Interviewer: The target is the bacterial large ribosomal subunit protein bL17: MRNRKLGRTADHRKALLRNMATSVIQYGQIETTEMKAKEVSAVVDSLVTLAKRGDLHARRQAAAYVRNIEVDENGTTALQKLFNEIGPEYADRTGGYTRVVKTRIRRGDAAPMAIVEFVK

The starting design is a 70-residue minibinder: SEDEAFERYQELQRLAGENGLADALADAFFSALEEAMEEAEDDEEEFTRLFSTVIERFTEVLEELERAQQ

Predicted structure:
């Protein structure tokens, strides 16, 4: 009988990465541990590259990493925002669409924290 | 170091974009990320290490692309 370690942690990890990437798309930034911020930065940068391409293949690929949630009161989804707003916003930039800014050391566990945010 | 690898990945994205390779790089990145998630299974520390290895691998692609440009 498989125990609860196999596969479930990998699914949780992917879901966490998707949630964080979606939050960056929705809010423009998030704070997390420095290493997770770097991981999310790489993912979001690659998602913007797909959004700049804009075809159906790019949308399907991006949908694996962007939650199907509404991000404004007009019913715009996170995926629509990525492809219709963010992609065109960065049309003149070839890469490095996000940055990681170190913020603080978390008191409880001394974890180095950072913000991942879009470069304006 | 890990900081250097992530900065180099952003540079690779710029270079790939300038050479019409952005789509190929993005496709390869997500494929490698999926493999890392599957390989790490239940080990969070292993996933972090594999993700860093993915980024380092794409740094090597940058070096190859720069050599091809010379």
């Amino acid at each position: 009988m498989r125990n609860r370690k196999l596969g479930r942690t990998a699914d949780h990890r992917k879901a966490l990465l998707r949630n964080m990437a979606t939050s960056v798309i929705q809010y423009g930034q998030i704070e997390t541990t420095e290493m997770k911020a770097k991981e999310v930065s790489a993912v979001v940068d690659s998602l913007v590259t797909l959004a700049k391409r804009g075809d159906l293949h790019a949308r399907r690929q991006a949908a694996a990493y962007v939650r199907n949630i509404e991000v404004d009161e007009n019913g715009t989804t996170a995926l629509q925002k990525l492809f219709n707003e963010i992609g065109p916003e960065y049309a003149d930039r070839t890469g490095g669409y996000t940055r990681v800014v170190k913020t603080r050391i978390r008191r409880g566990d001394a974890a180095p924290m950072a913000i991942v945010e879009f470069v304006k | 170091s890990e900081d250097e690898a992530f900065e180099r990945y952003q540079e690779l994205q710029r270079l790939a974009g300038e050479n019409g390779l952005a789509d190929a790089l993005a496709d390869a990145f997500f494929s490698a990320l999926e493999e890392a998630m599957e390989e790490a299974e239940d080990d969070e520390e292993e996933f972090t290490r594999l993700f860093s290895t993915v980024i380092e691998r794409f740094t090597e692609v940058l070096e190859e692309l720069e050599r091809a440009q010379q």

Where do they meet?

Designer: The binder's three helices cover a mostly helical face of the target, centered on Ala42, Val43 and Ser46 and bordered by basic residues such as Arg13, Lys38 and Arg53. Helix 1 also reaches the target loop around Thr94. Every structure and outcome here is a computer prediction, not a measurement.

Interviewer: The first step is Asp42Leu, in a binder loop where the aspartate hydrogen-bonds to target Thr9. Is binding tighter or looser?

Designer: Far looser, by prediction, with no reliable bound arrangement. Leucine's side chain cannot hydrogen-bond, so the loop probably loses a polar anchor.

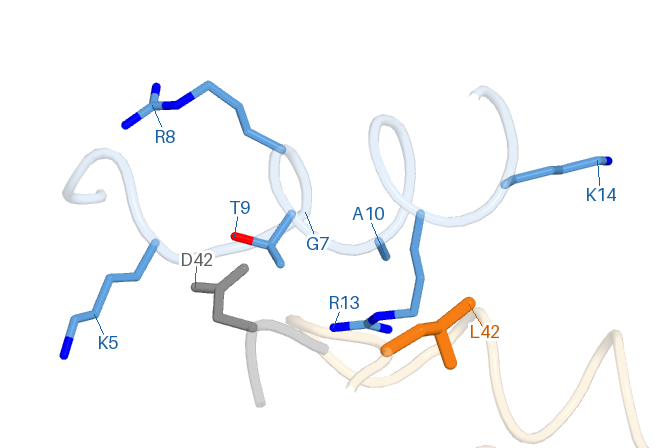
Asp42Leu overlaid on the parent's pose, with the old side chain gray, the new one orange, and target residues including Thr9 and Arg13 blue. The close-ups each come from a single predicted structure, whose polar contacts are dashed; the text follows the consensus of the predictions, so the two can differ.

Interviewer: In Glu2Tyr + Asp3Trp + Phe6Gln, the glutamate grazes target Met35, the aspartate pairs with target Lys38, and the phenylalanine lies against target Met35, Lys38, Glu39 and Ala42. Does replacing them undermine binding?

Designer: Yes, predicted binding falls. All three new residues touch target Lys38, and binder Gln6 hydrogen-bonds to target Ser41. That may not repay the lost salt bridge and phenyl ring, though no single substitution can be blamed.

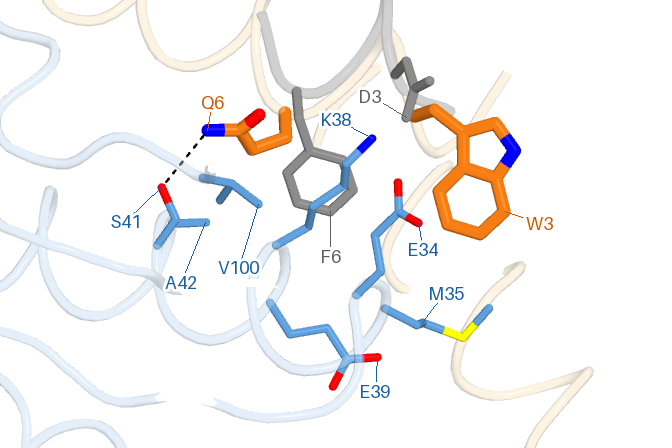
Phe6Gln and Asp3Trp, with target Met35, Lys38 and Ser41.

Interviewer: Binder Ala26, in helix 2, rests against target Thr49. Does Ala26Tyr outperform the parent sequence?

Designer: No, it is predicted to underperform badly, and no convincing complex forms. The ring is probably too large for the space.

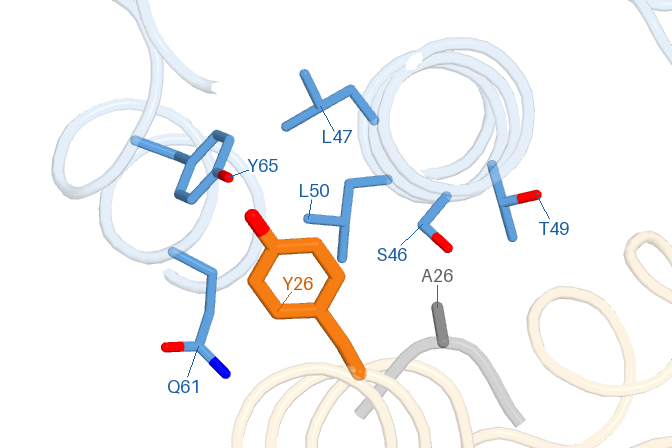
Ala26Tyr, with target Ser46, Thr49 and Leu50.

Interviewer: Does Ala26Val, at that same contact with target Thr49, bind less or more avidly?

Designer: More avidly in the model, and it becomes the parent sequence. Valine reaches target Ser46 and Leu50 as well as Thr49, while some helix 1 hydrogen bonds rearrange. A compact branched side chain seems to fill a hollow that alanine underfills and tyrosine overflows.

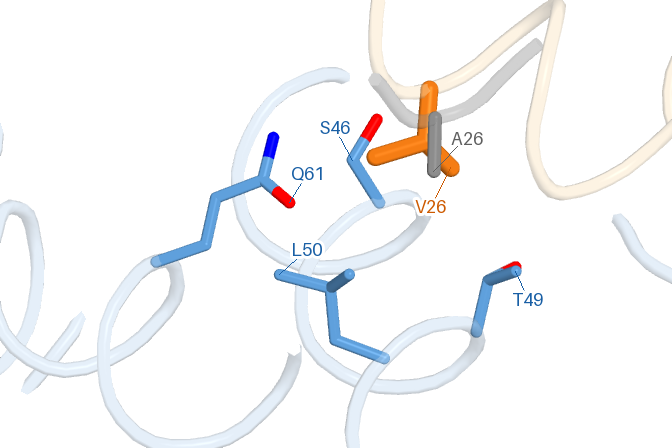
Ala26Val, with target Ser46, Thr49 and Leu50.

Interviewer: Binder Phe29 covers target Ala42 and Val43. Does binding survive Phe29Asp intact?

Designer: No, predicted binding weakens sharply, leaving no dependable pose. Aspartate likely fails to cover this nonpolar patch, and burying its charge would be costly.

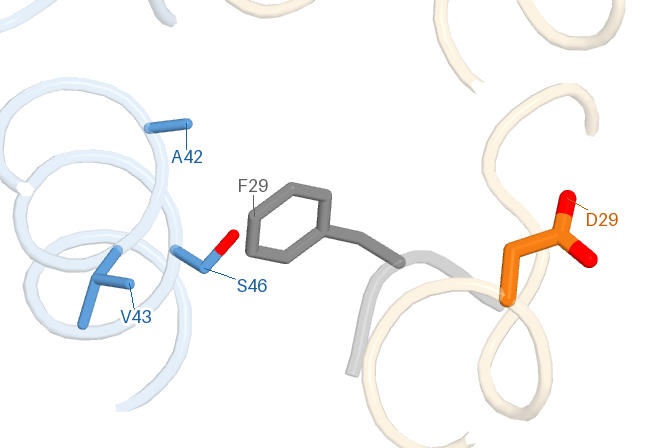
Phe29Asp overlaid on the parent's pose, with target Ala42, Val43 and Ser46.

Interviewer: Its neighbor Phe30 contacts target Ser46, Gln61 and Tyr65. Is Phe30Asn a poorer binder?

Designer: Yes, it is predicted to be much poorer, and its placement becomes uncertain. Small, polar asparagine presumably cannot replace the ring's broad packing surface.

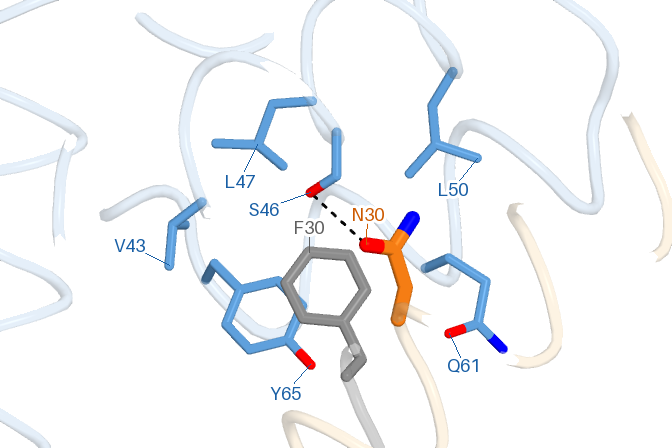
Phe30Asn, with target Ser46, Gln61 and Tyr65.

Interviewer: Binder Asp3 now pairs with target Lys38 and Lys102, binder Phe6 touches target Lys38 and Val100, and binder Glu41's backbone bonds to target Arg13. Is Asp3Leu + Phe6Tyr + Glu41Asn tighter or looser?

Designer: Looser, as modelled. Leucine and tyrosine both still touch target Lys38, but the salt bridges vanish, and asparagine only brushes target Thr9 and Arg13. Lost charge pairing is one plausible cause among several.

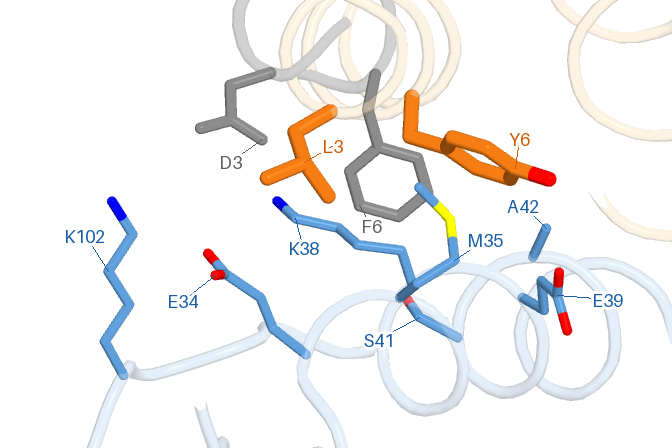
Asp3Leu and Phe6Tyr, with target Lys38, Glu39 and Lys102.

Interviewer: Binder Glu18, in helix 1, leans on target Thr94. Does Glu18Ser undermine the interface?

Designer: Yes, computed binding declines. Serine hardly reaches that threonine, and binder Gln13 loses its hold on target Asp45. The shorter side chain may support this end of the helix less well.

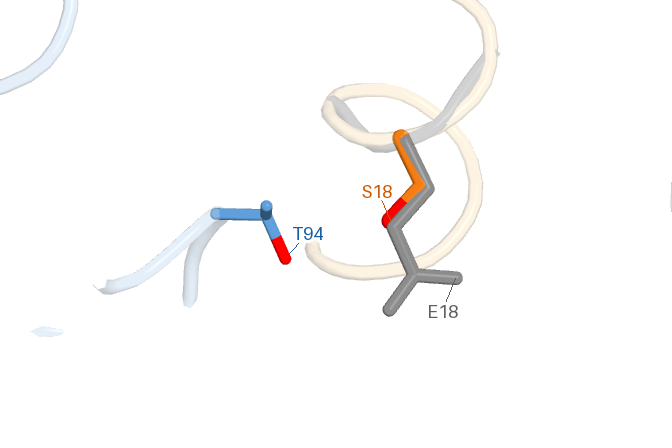
Glu18Ser, with target Thr94.

Interviewer: Binder Asp27, in helix 2, hydrogen-bonds to target Gln61. Does Asp27Ala outperform the parent sequence?

Designer: No, they are predicted to perform alike, and aspartate stays. Alanine makes no lasting contact, suggesting that the hydrogen bond contributes little.

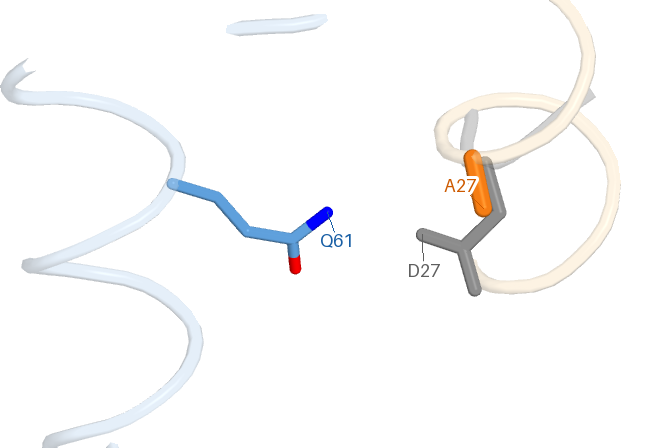
Asp27Ala, with target Gln61.

Interviewer: In Phe6Met + Glu38Asn + Asp42Asn, the phenylalanine touches target Lys38 and Val100, the glutamate has no regular partner, and the aspartate sits against target Thr9. Does the variant bind less or more avidly?

Designer: Far less avidly, by prediction. Methionine meets target Lys38 and Ala42, binder Asn38 skims target Gly7 and Ala10, and binder Asn42 hydrogen-bonds to target Thr9. Helix 1 loses several hydrogen bonds. Removing a ring and two negative charges near a basic surface could all matter.

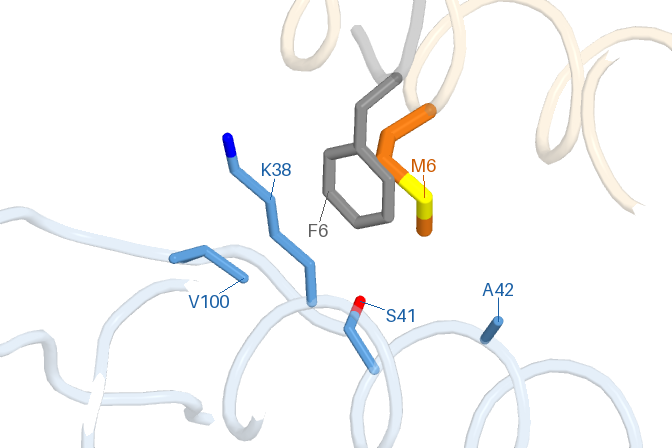
Phe6Met, with target Lys38, Ala42 and Val100.

Interviewer: Binder Phe51, in helix 3, spans target Lys38, Glu39 and Ala42. Does binding survive Phe51Met intact?

Designer: No, it is expected to weaken greatly. Of those target residues, methionine keeps only Glu39. Hydrophobicity alone seems insufficient without the ring's flat shape.

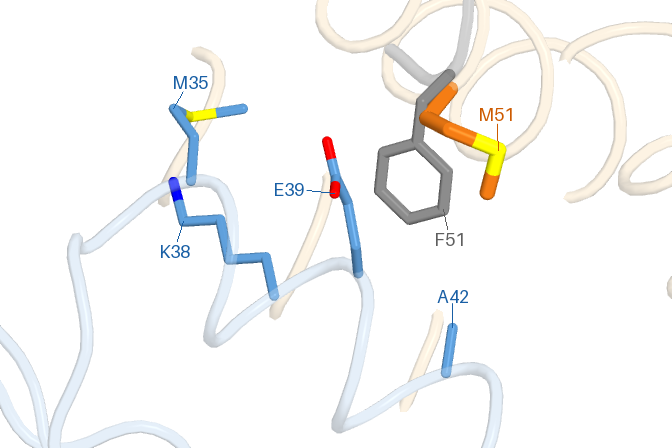
Phe51Met, with target Lys38, Glu39 and Ala42.

Interviewer: On the same helix, Thr48 touches target Met35. Is Thr48Glu a poorer binder?

Designer: No, it is a better predicted binder and becomes the parent sequence. Glutamate keeps that contact but sits near the like-charged target Glu39, so the contacts do not explain the gain.

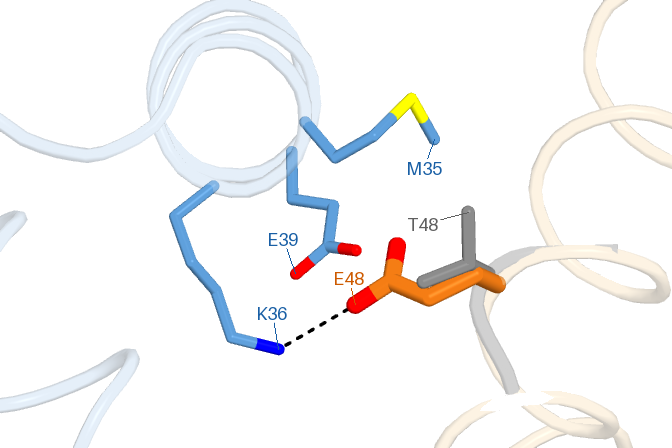
Thr48Glu, with target Met35, Lys36 and Glu39.

Interviewer: Leu21Gly + Val54Ile + Thr59Ser changes one residue in helix 2 and two in helix 3, none in sustained contact with the target. Tighter or looser?

Designer: Tighter in the model, so all three join the parent sequence. They still make no stable contact, but helix 1 adjusts: Gln10 and Gln13 engage target Gly96, and binder Phe6 trades target Val100 for Ser41. The effect may be indirect, through how the helices sit, and no one substitution can take the credit.

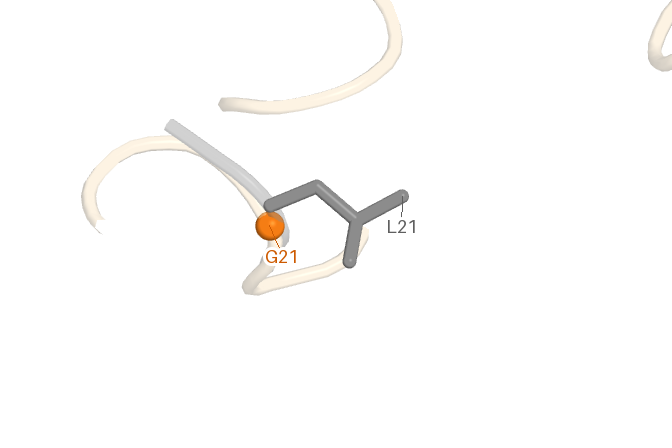
Leu21Gly, with no target residue near enough to draw.

Interviewer: Binder Arg14 lies against target Gly95, near the like-charged target Arg93, and its backbone bonds to target Thr94. Does Arg14His undermine binding?

Designer: Yes, severely, by prediction. Histidine only packs against that threonine, and binder Gln10 loses target Asp45 and Gly96. Arginine's reach along the loop apparently outweighs any repulsion.

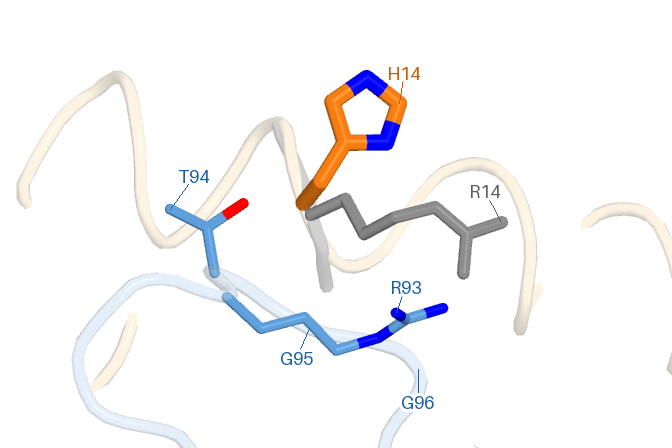
Arg14His, with target Arg93, Thr94, Gly95 and Gly96.

Interviewer: In Phe6Tyr + Asp23Ser + Glu48Gln, the phenylalanine touches target Lys38 and Ser41, the aspartate forms a salt bridge with target Arg53, and the glutamate meets target Met35. Does the variant outperform the parent sequence?

Designer: No, its predicted binding is far worse. Tyrosine has no consistent contact, serine reduces the salt bridge to a hydrogen bond, and glutamine stays on target Met35. Lost packing and charge are likely contributors, but their effects cannot be separated.

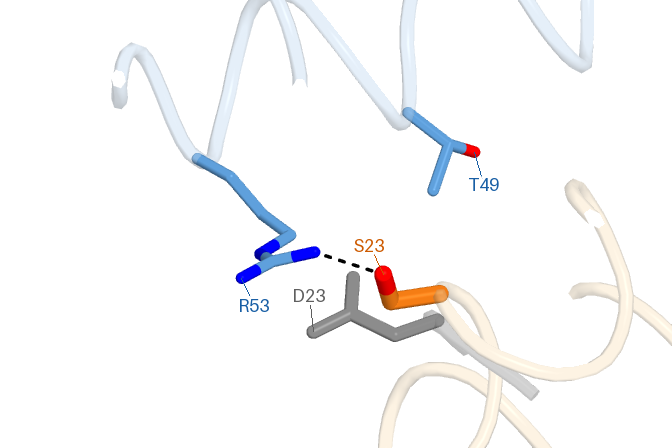
Asp23Ser, with target Thr49 and Arg53.

Interviewer: Binder Glu41, in the loop, bonds through its backbone to target Arg13. Does Glu41Gly bind less or more avidly?

Designer: About equally, as computed, so the parent sequence stands. Glycine keeps the same backbone bond, which probably explains why the side chain is dispensable.

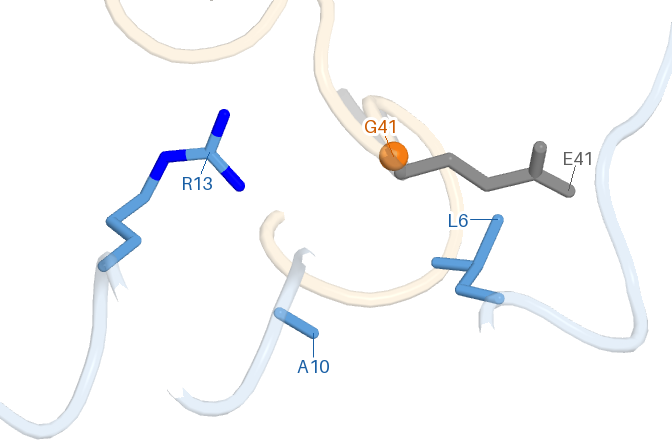
Glu41Gly, with target Leu6, Ala10 and Arg13.

Interviewer: Which design ranks best overall?

Designer: The one carrying Leu21Gly + Ala26Val + Thr48Glu + Val54Ile + Thr59Ser, predicted to bind far better than the start, with a confidently modelled interface: SEDEAFERYQELQRLAGENGGADALVDAFFSALEEAMEEAEDDEEEFERLFSTIIERFSEVLEELERAQQ

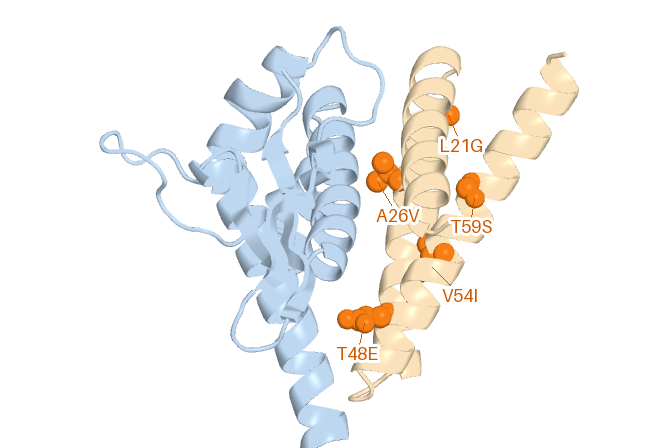
The final complex, with the target pale blue, the binder pale orange, and side chains that differ from the start as orange spheres.

Interviewer: What does this target want from a binder?

Designer: The predictions favor a closely fitted nonpolar center: phenylalanine at binder positions 29, 30 and 51, and a small branched residue at 26. Around it, they favor binder Arg14 and Glu18 along the target's Thr94 loop, binder Asp42 beside target Thr9, and glutamate at binder position 48. Keeping binder Phe6 and the salt bridges from Asp3 and Asp23 also looks useful, as does combining Gly21, Ile54 and Ser59, though that evidence comes only from grouped substitutions.

On the binder, alanine at 27 and glycine at 41 are tolerated. The predictions disfavor a bulky ring at 26, small polar residues at 29 or 30, methionine at 51, leucine at 42, and shorter side chains at 14 or 18.